# Fitting a nanobody to a mixed surface on PDI3

How does a binder cover greasy side chains without smothering the charges beside them? That is the problem at this site on the protein disulfide isomerase PDI3 from Hexamita inflata, where a loop, a strand and a helix bring aromatic rings, acids and lysines close together. Oily groups gain from being buried, while buried charges need partners to replace the water they lose.

The target sequence: MIALVVSFSQVLDVTNNLGQEIKKNKYILVNYCDTKNKFCNILKPKYDELAVQMESSQFVIAFIDCSLNKDSCKNNEVNNYPTLNLYISGKLVEEYNFGPKEVVDIKKWLQAWDGKEL

The starting binder, a nanobody: QVQLQESGGGLVQAGDSLRLSCAASGRTISRDSLGWFRQAPGKEREFVAGISGIVEITHYADFVKGRFTISRDNVKNTVYLQMNSLKPEDTAVYYCAAARSLASGWPDPKDAYWGQGTQVTVSS

Predicted complex (target, then binder):
Amino acid sequence: MIALVVSFSQVLDVTNNLGQEIKKNKYILVNYCDTKNKFCNILKPKYDELAVQMESSQFVIAFIDCSLNKDSCKNNEVNNYPTLNLYISGKLVEEYNFGPKEVVDIKKWLQAWDGKEL
Amino acid sequence: QVQLQESGGGLVQAGDSLRLSCAASGRTISRDSLGWFRQAPGKEREFVAGISGIVEITHYADFVKGRFTISRDNVKNTVYLQMNSLKPEDTAVYYCAAARSLASGWPDPKDAYWGQGTQVTVSS
Repeated sequence: MIALVVSFSQVLDVTNNLGQEIKKNKYILVNYCDTKNKFCNILKPKYDELAVQMESSQFVIAFIDCSLNKDSCKNNEVNNYPTLNLYISGKLVEEYNFGPKEVVDIKKWLQAWDGKEL
Repeated sequence: QVQLQESGGGLVQAGDSLRLSCAASGRTISRDSLGWFRQAPGKEREFVAGISGIVEITHYADFVKGRFTISRDNVKNTVYLQMNSLKPEDTAVYYCAAARSLASGWPDPKDAYWGQGTQVTVSS
């Protein structure tokens, strides 16, 4: 019997394999953050809830800690945190701009991309 | 480079409507995410409404409560904000913004292009 109580995180940590996961997953949303950033910390519980609500979808909900891998974030031209980038079939298709970073709003945006490509 | 110019502001009475326009020049904005923000004196600039560039999903701040509608006309390279049932608390300078696939934060995207603003004043 395993005595470990583990909280399941539905968010995929891609801090060390961002490029691989972008290529591997047909639909992947990446939250670029620094864990010391105030707005990243405000977003985190909402992002965790988004991942729960998207569990049955084709969208992989991922995050990268840019403080632990600055080069990966710089190579993806991320200069501000948080940044939410949607990749489809290995290509950046859109950044989530000009909307509230709330579960209902981000989910609405992702669902509009379902079945689409650039 | 894109230049954004807002228009349509003015002095109106509570309950009135206004339509703000934001004309873009220098490039087409048909694939850009577009937004309207506002700033009252002594307050931070705050998000009002946005439309995503590709899938055209609209978003509104909670205080809008169905009173405002964002739209765009790609032929005219223009984004609009239809404001109905205006209240004195809507008094502010309204700014439009455009961003293409750039890193940004909400509510004030750092890599966005901003207009100069148009004043909306709602008297009681």

All structures here are computed, and every verdict on binding comes from a prediction, with nothing measured. Positions run sequentially along each chain, without antibody numbering.

At the outset, binder residues S33, F37, F47, A97, A99 and P109 surround the target's F98. The binder's CDR2 loop lies along the target helix around K108, and CDR3 hydrogen-bonds to the target's E95. Each variant is built on, and compared with, the best design so far, called the baseline.

## The strand and the helix

We begin with L to F at position 34, G to D at 53, S to F at 104 and D to E at 111. Binder L34 and D111 graze the target's F98 and N80, respectively, while G53 hydrogen-bonds through its backbone to the target's E94, and S104 bonds to E95. The set is expected to lower affinity sharply and is dropped. No reliable complex emerges. An acid near E94 or a ring replacing the serine's hydroxyl could be responsible, but the effects cannot be separated.

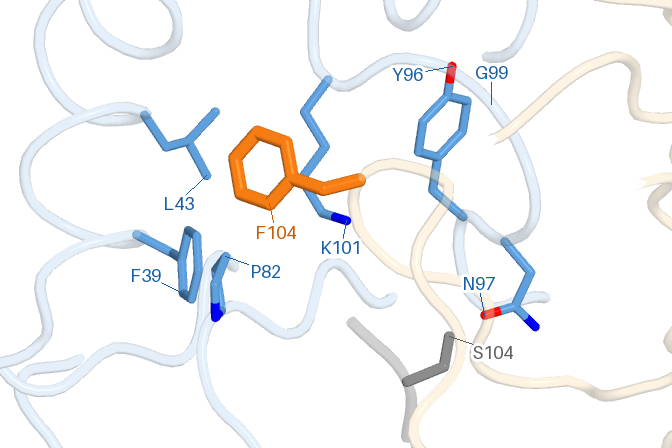
S to F at position 104, overlaid on the baseline pose near target Y96, N97 and G99, with the old side chain gray, the new one orange and target residues blue. Here and below, any dashes link polar atoms that lie close in one sampled model; only those that persist from model to model count as bonds in the text.

Next comes I to V at position 57, where the isoleucine rests against the target's K108 and A112. The prediction is a gain of affinity, and V57 enters the baseline. Valine keeps K108 and trades A112 for W109, so the shorter side chain may sit more comfortably against the helix. Binder residues 102 to 104 also lose their backbone hydrogen bonds to E95, which suggests that those bonds are dispensable.

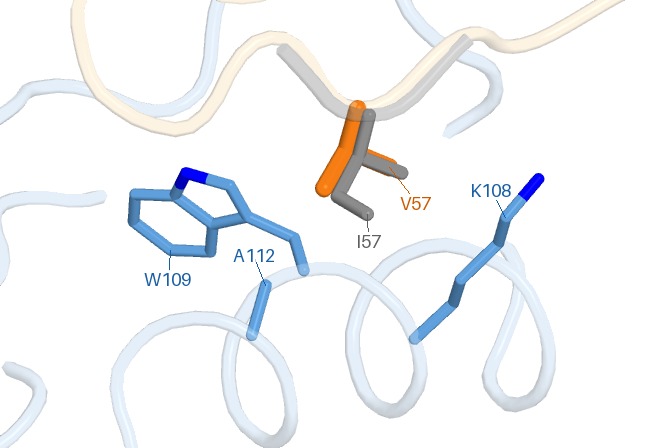
I to V at position 57, with target K108, W109 and A112.

## Around the target's F98

The binder's own A112 only brushes the target's F98. If A to I at position 112 is introduced, binding is predicted to improve, so this mutation is kept too. Isoleucine presses against the ring, and binder A99 and A103 pick up the target's N97 and L118, respectively. The larger hydrocarbon probably covers aromatic surface that alanine leaves exposed.

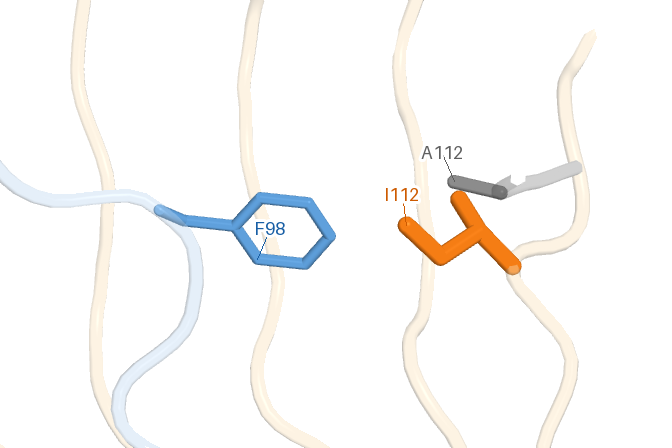
A to I at binder position 112, with target F98.

Another variant combines R to Y at position 31, G to W at 35, G to V at 50 and V to E at 57. Binder R31 skims the target's L118, both glycines lightly touch F98, and V57 leans on K108. Together these mutations are expected to weaken binding greatly, and none is kept. The model finds no convincing docking. The glycines may provide room that the ring needs, though the charge at 57 could also matter.

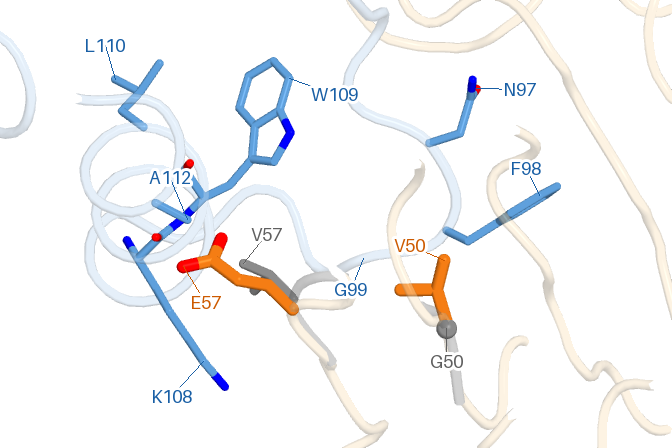
V to E at position 57 and G to V at 50, overlaid on the baseline pose near target F98, K108 and W109.

## The rim and the loop beside it

For G to R at position 105, where the glycine has no lasting contact with the target, the predicted outcome is essentially unchanged affinity. The baseline stays. Arginine forms a salt bridge with the target's E77, while binder A103 loses L118. That loss may offset the new pair, or the salt bridge may be worth little in competition with water.

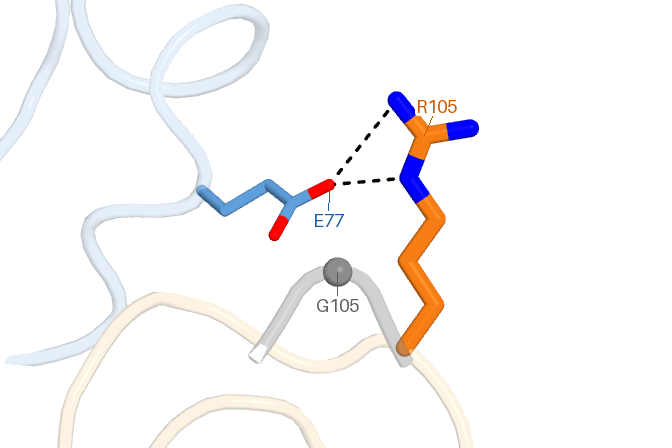
G to R at position 105 beside target E77, with the old binder overlaid on the new pose.

Now consider G to W at position 50, G to R at 53, T to S at 58 and A to S at 98. Binder G50 and A98 sit at the fringe of the target's F98, and the backbones of G53 and T58 bond to E94 and K108, respectively. With these mutations, modelled binding is far weaker, and the set is discarded. No trustworthy pose remains to inspect. Replacing glycines with bulky residues again suggests crowding, without identifying a culprit.

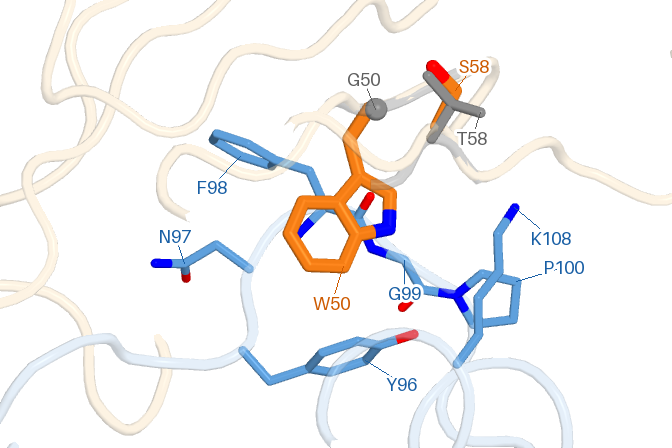
G to W at position 50 and T to S at 58, overlaid on the baseline pose near target F98, G99 and K108.

The next variant makes L to P at position 34, V to I at 57, H to N at 59 and I to Q at 112. Binder L34 grazes the target's F98, I112 rests on it, and V57 meets K108. H59 contacts the target's Y96, G99 and P100 and hydrogen-bonds to D105. The combination is expected to cut affinity severely and is set aside.

The nanobody docks differently. Its I57 reaches F98 and N59 bonds to that residue's backbone, but the D105 bond disappears. Binder P34 and Q112 make no stable contact, and S33, F37 and A97 let go of the ring. Dismantling the pocket around F98 plausibly explains much of the loss.

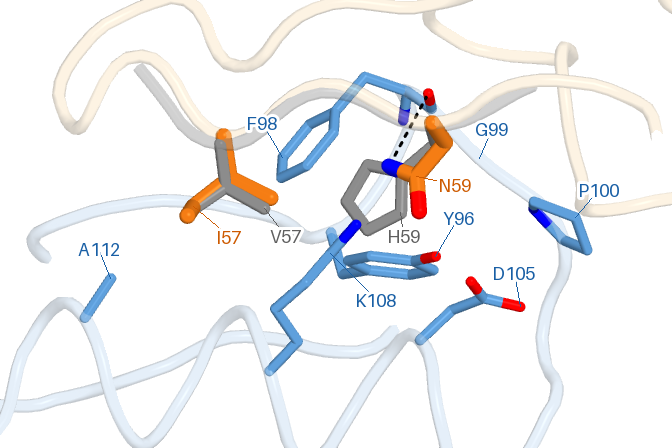
H to N at position 59 and V to I at 57, with target F98, P100, D105 and K108.

## The pocket walls

Binder S33 lies against the target's F98, and S52 just reaches E94 and W109. For S to E at position 33 with S to K at 52, the forecast is about the same affinity, so the serines stay. E33 hydrogen-bonds to the target's N97 and the backbone of N97 and F98. K52 contacts E94, Y96 and W109 and also bonds to the F98 backbone. However, binder H59 loses G99 and P100. That loss and the cost of burying charges may cancel the added bonds.

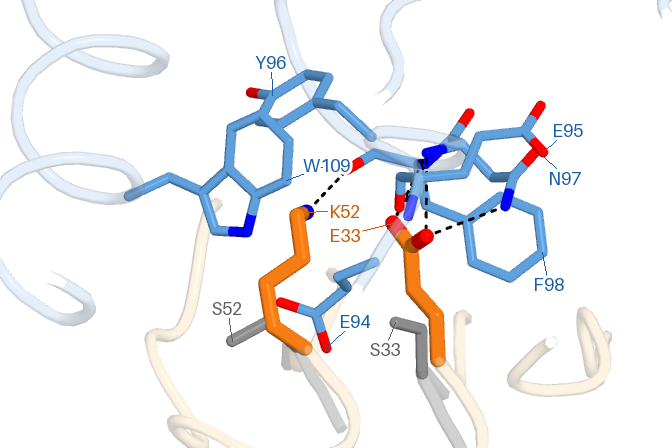
S to E at position 33 and S to K at 52, with target E94, Y96, N97, F98 and W109.

Binder A97 also sits against the target's F98. If A to Y at position 97 is introduced, binding is predicted to weaken, and alanine is retained. Tyrosine only grazes N97 and F98. Binder F37, A99 and I112 lose the ring, while S52 and H59 gain it. The bulky side chain seems to displace F98 from its usual neighbors.

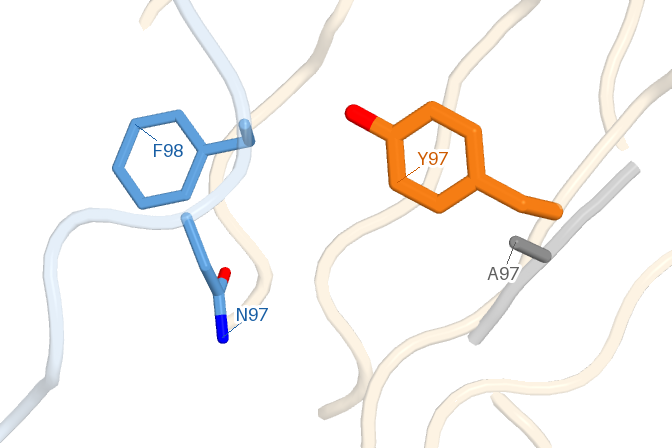
A to Y at position 97, with target N97 and F98.

Methionine appears twice in the next variant: G to M at position 35, a glycine at the edge of the target's F98, and V to M at 55, a valine against the target's A112 and W113. The pair is expected to reduce affinity substantially and is dropped. M55 keeps the same partners and M35 contacts F98, but the binder settles differently, with its F37 and A97 leaving the ring. Crowding at 35 is a reasonable suspicion, although neither mutation is tested alone.

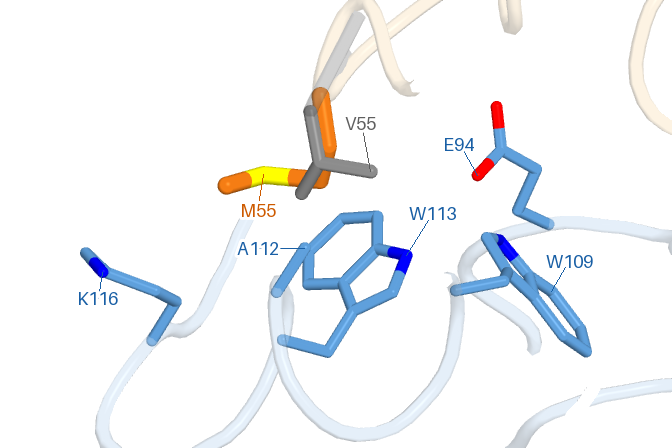
V to M at position 55, with target E94, W109, A112 and W113.

## CDR3 and the helix contact

Binder L102 lies against the target's L92, and W106 now has no consistent partner. For L to A at position 102 with W to D at 106, the predicted result is higher affinity, and both join the baseline. A102 still reaches L92, and D106 remains unengaged. Shedding unneeded hydrophobic bulk may help the loop, but the contacts do not explain the gain.

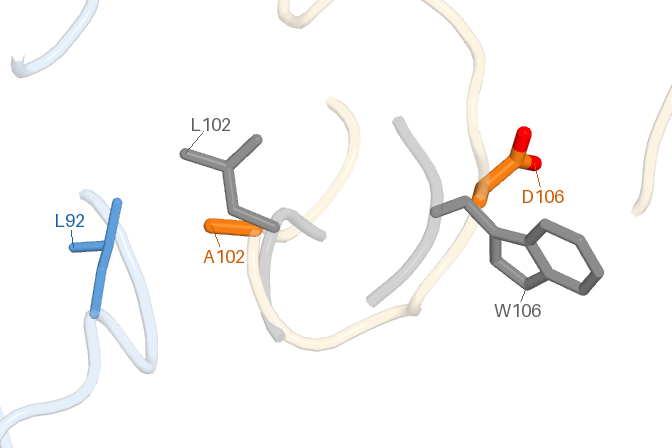
L to A at position 102 and W to D at 106, with target L92.

Binder V57 currently touches the target's K108 and W109, and I112 touches F98. If V to I at position 57 and I to A at 112 restore the starting residues, binding is predicted to weaken greatly. The baseline holds. I57 keeps its partners and adds the target's A112, while binder A112 still meets F98. The contacts alone give little warning, but the result agrees with the separate gains predicted for V57 and I112.

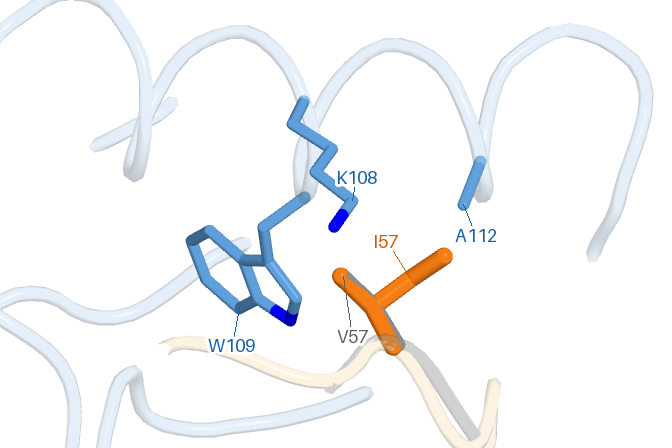
V to I at position 57, with target K108, W109 and A112.

## The target's E95

Binder A99 rests against the target's N97 and F98. A to K at position 99 is expected to leave affinity roughly intact, so it is not adopted here. Lysine keeps F98 and forms a salt bridge with E95, while binder A103 gains a backbone hydrogen bond to V93 and loses L118. Binder K110 already pairs with E95, which may limit the value of another positive charge.

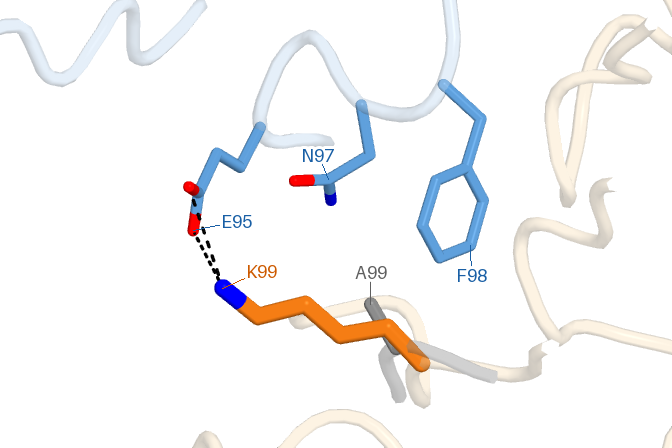
A to K at position 99, with target E95, N97 and F98.

A to K at position 99 returns alongside G to R at 105, D to S at 108 and K to R at 110. Of the outgoing binder residues, A99 contacts the target's N97 and F98, K110 pairs with E95, and G105 and D108 have no regular partners. The prediction is stronger binding, and all four mutations are carried forward.

K99 and R110 both form salt bridges with E95, and binder A102 gains the target's E94. R105 and S108 stay unengaged. A more positive loop may suit this acidic strand, but no single mutation earns the credit: K99 and R105 each made little predicted difference alone.

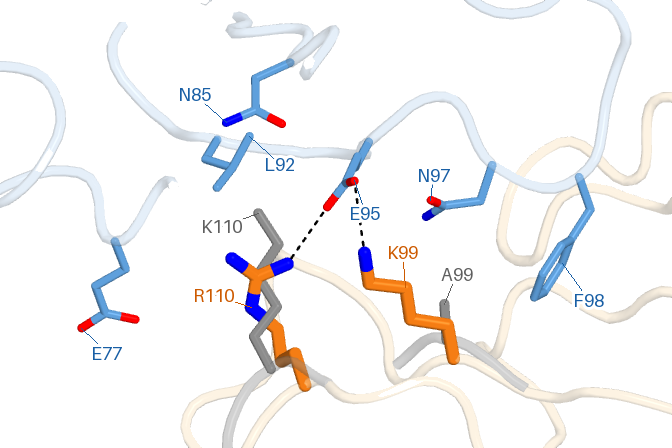
A to K at position 99 and K to R at 110, with target E95, N97 and F98.

## From CDR2 to CDR1

Binder S52 makes only glancing contact with the target's E94 and W109. If S to L at position 52 is introduced, computed binding weakens, so serine stays. Leucine contacts the target's Y96, N97, F98 and W109, but binder I54 loses its hold on E94, backbone bond included. H59 swaps its bond to the D105 side chain for one to the backbone. Since lysine was tolerated here alongside E33, size alone is an unlikely explanation. The branched, nonpolar leucine may disturb the neighboring hydrogen bonds.

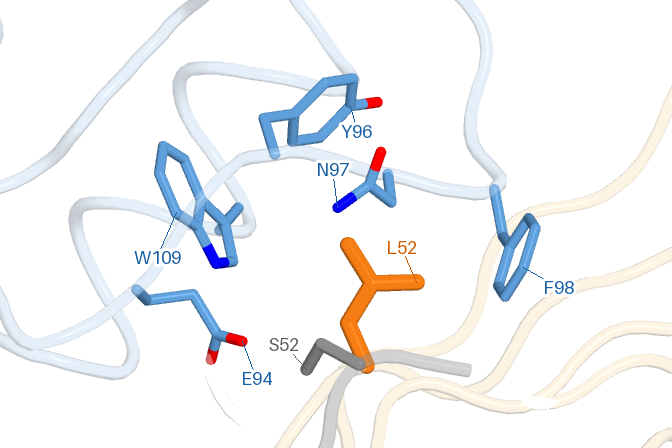
S to L at position 52, with target E94, Y96, N97, F98 and W109.

R to F at position 31 replaces an arginine that skims the target's L118. It is expected to leave affinity about where it is, and the baseline is unchanged. Phenylalanine finds no lasting partner, suggesting that this position lies too far out to matter much.

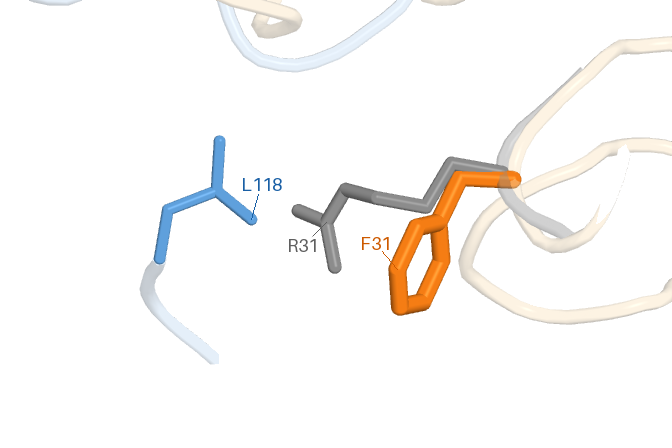
R to F at position 31, with target L118.

## What this surface asks of a binder

The best design carries V57, K99, A102, R105, D106, S108, R110 and I112. It is predicted to bind far better than the starting nanobody, with a confidently modelled interface.

Its sequence: QVQLQESGGGLVQAGDSLRLSCAASGRTISRDSLGWFRQAPGKEREFVAGISGIVEVTHYADFVKGRFTISRDNVKNTVYLQMNSLKPEDTAVYYCAAKRSAASRDPSPRDIYWGQGTQVTVSS

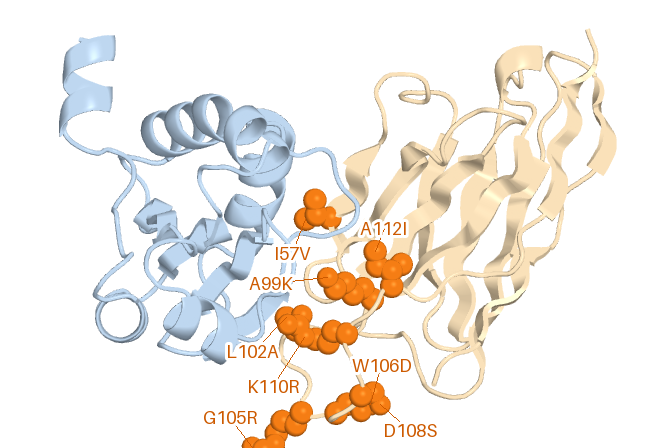
The whole final complex, with the target pale blue, the binder pale orange and side chains that differ from the start as orange spheres.

Above all, the predictions favor a snug pocket for the target's F98, lined by binder S33, F37, F47, A97, K99 and I112. Position 112 benefits from a branched hydrocarbon, while 97 does better with alanine than tyrosine. Along the target helix, they favor compact valine at binder position 57, with I54 and V55 covering W113.

The favored design also keeps backbone hydrogen bonds from binder G53 and I54 to the target's E94 and from T58 to K108, plus the bond from H59 to D105. Positive side chains at binder positions 99 and 110 meet E95, and alanine suffices at 102, though these were gains only in combination.

The predictions argue against leucine at binder position 52 and suggest keeping the glycines at 35, 50 and 53, with the caveat that those were replaced only alongside other mutations. On this surface, an added contact can easily cost the ones already there.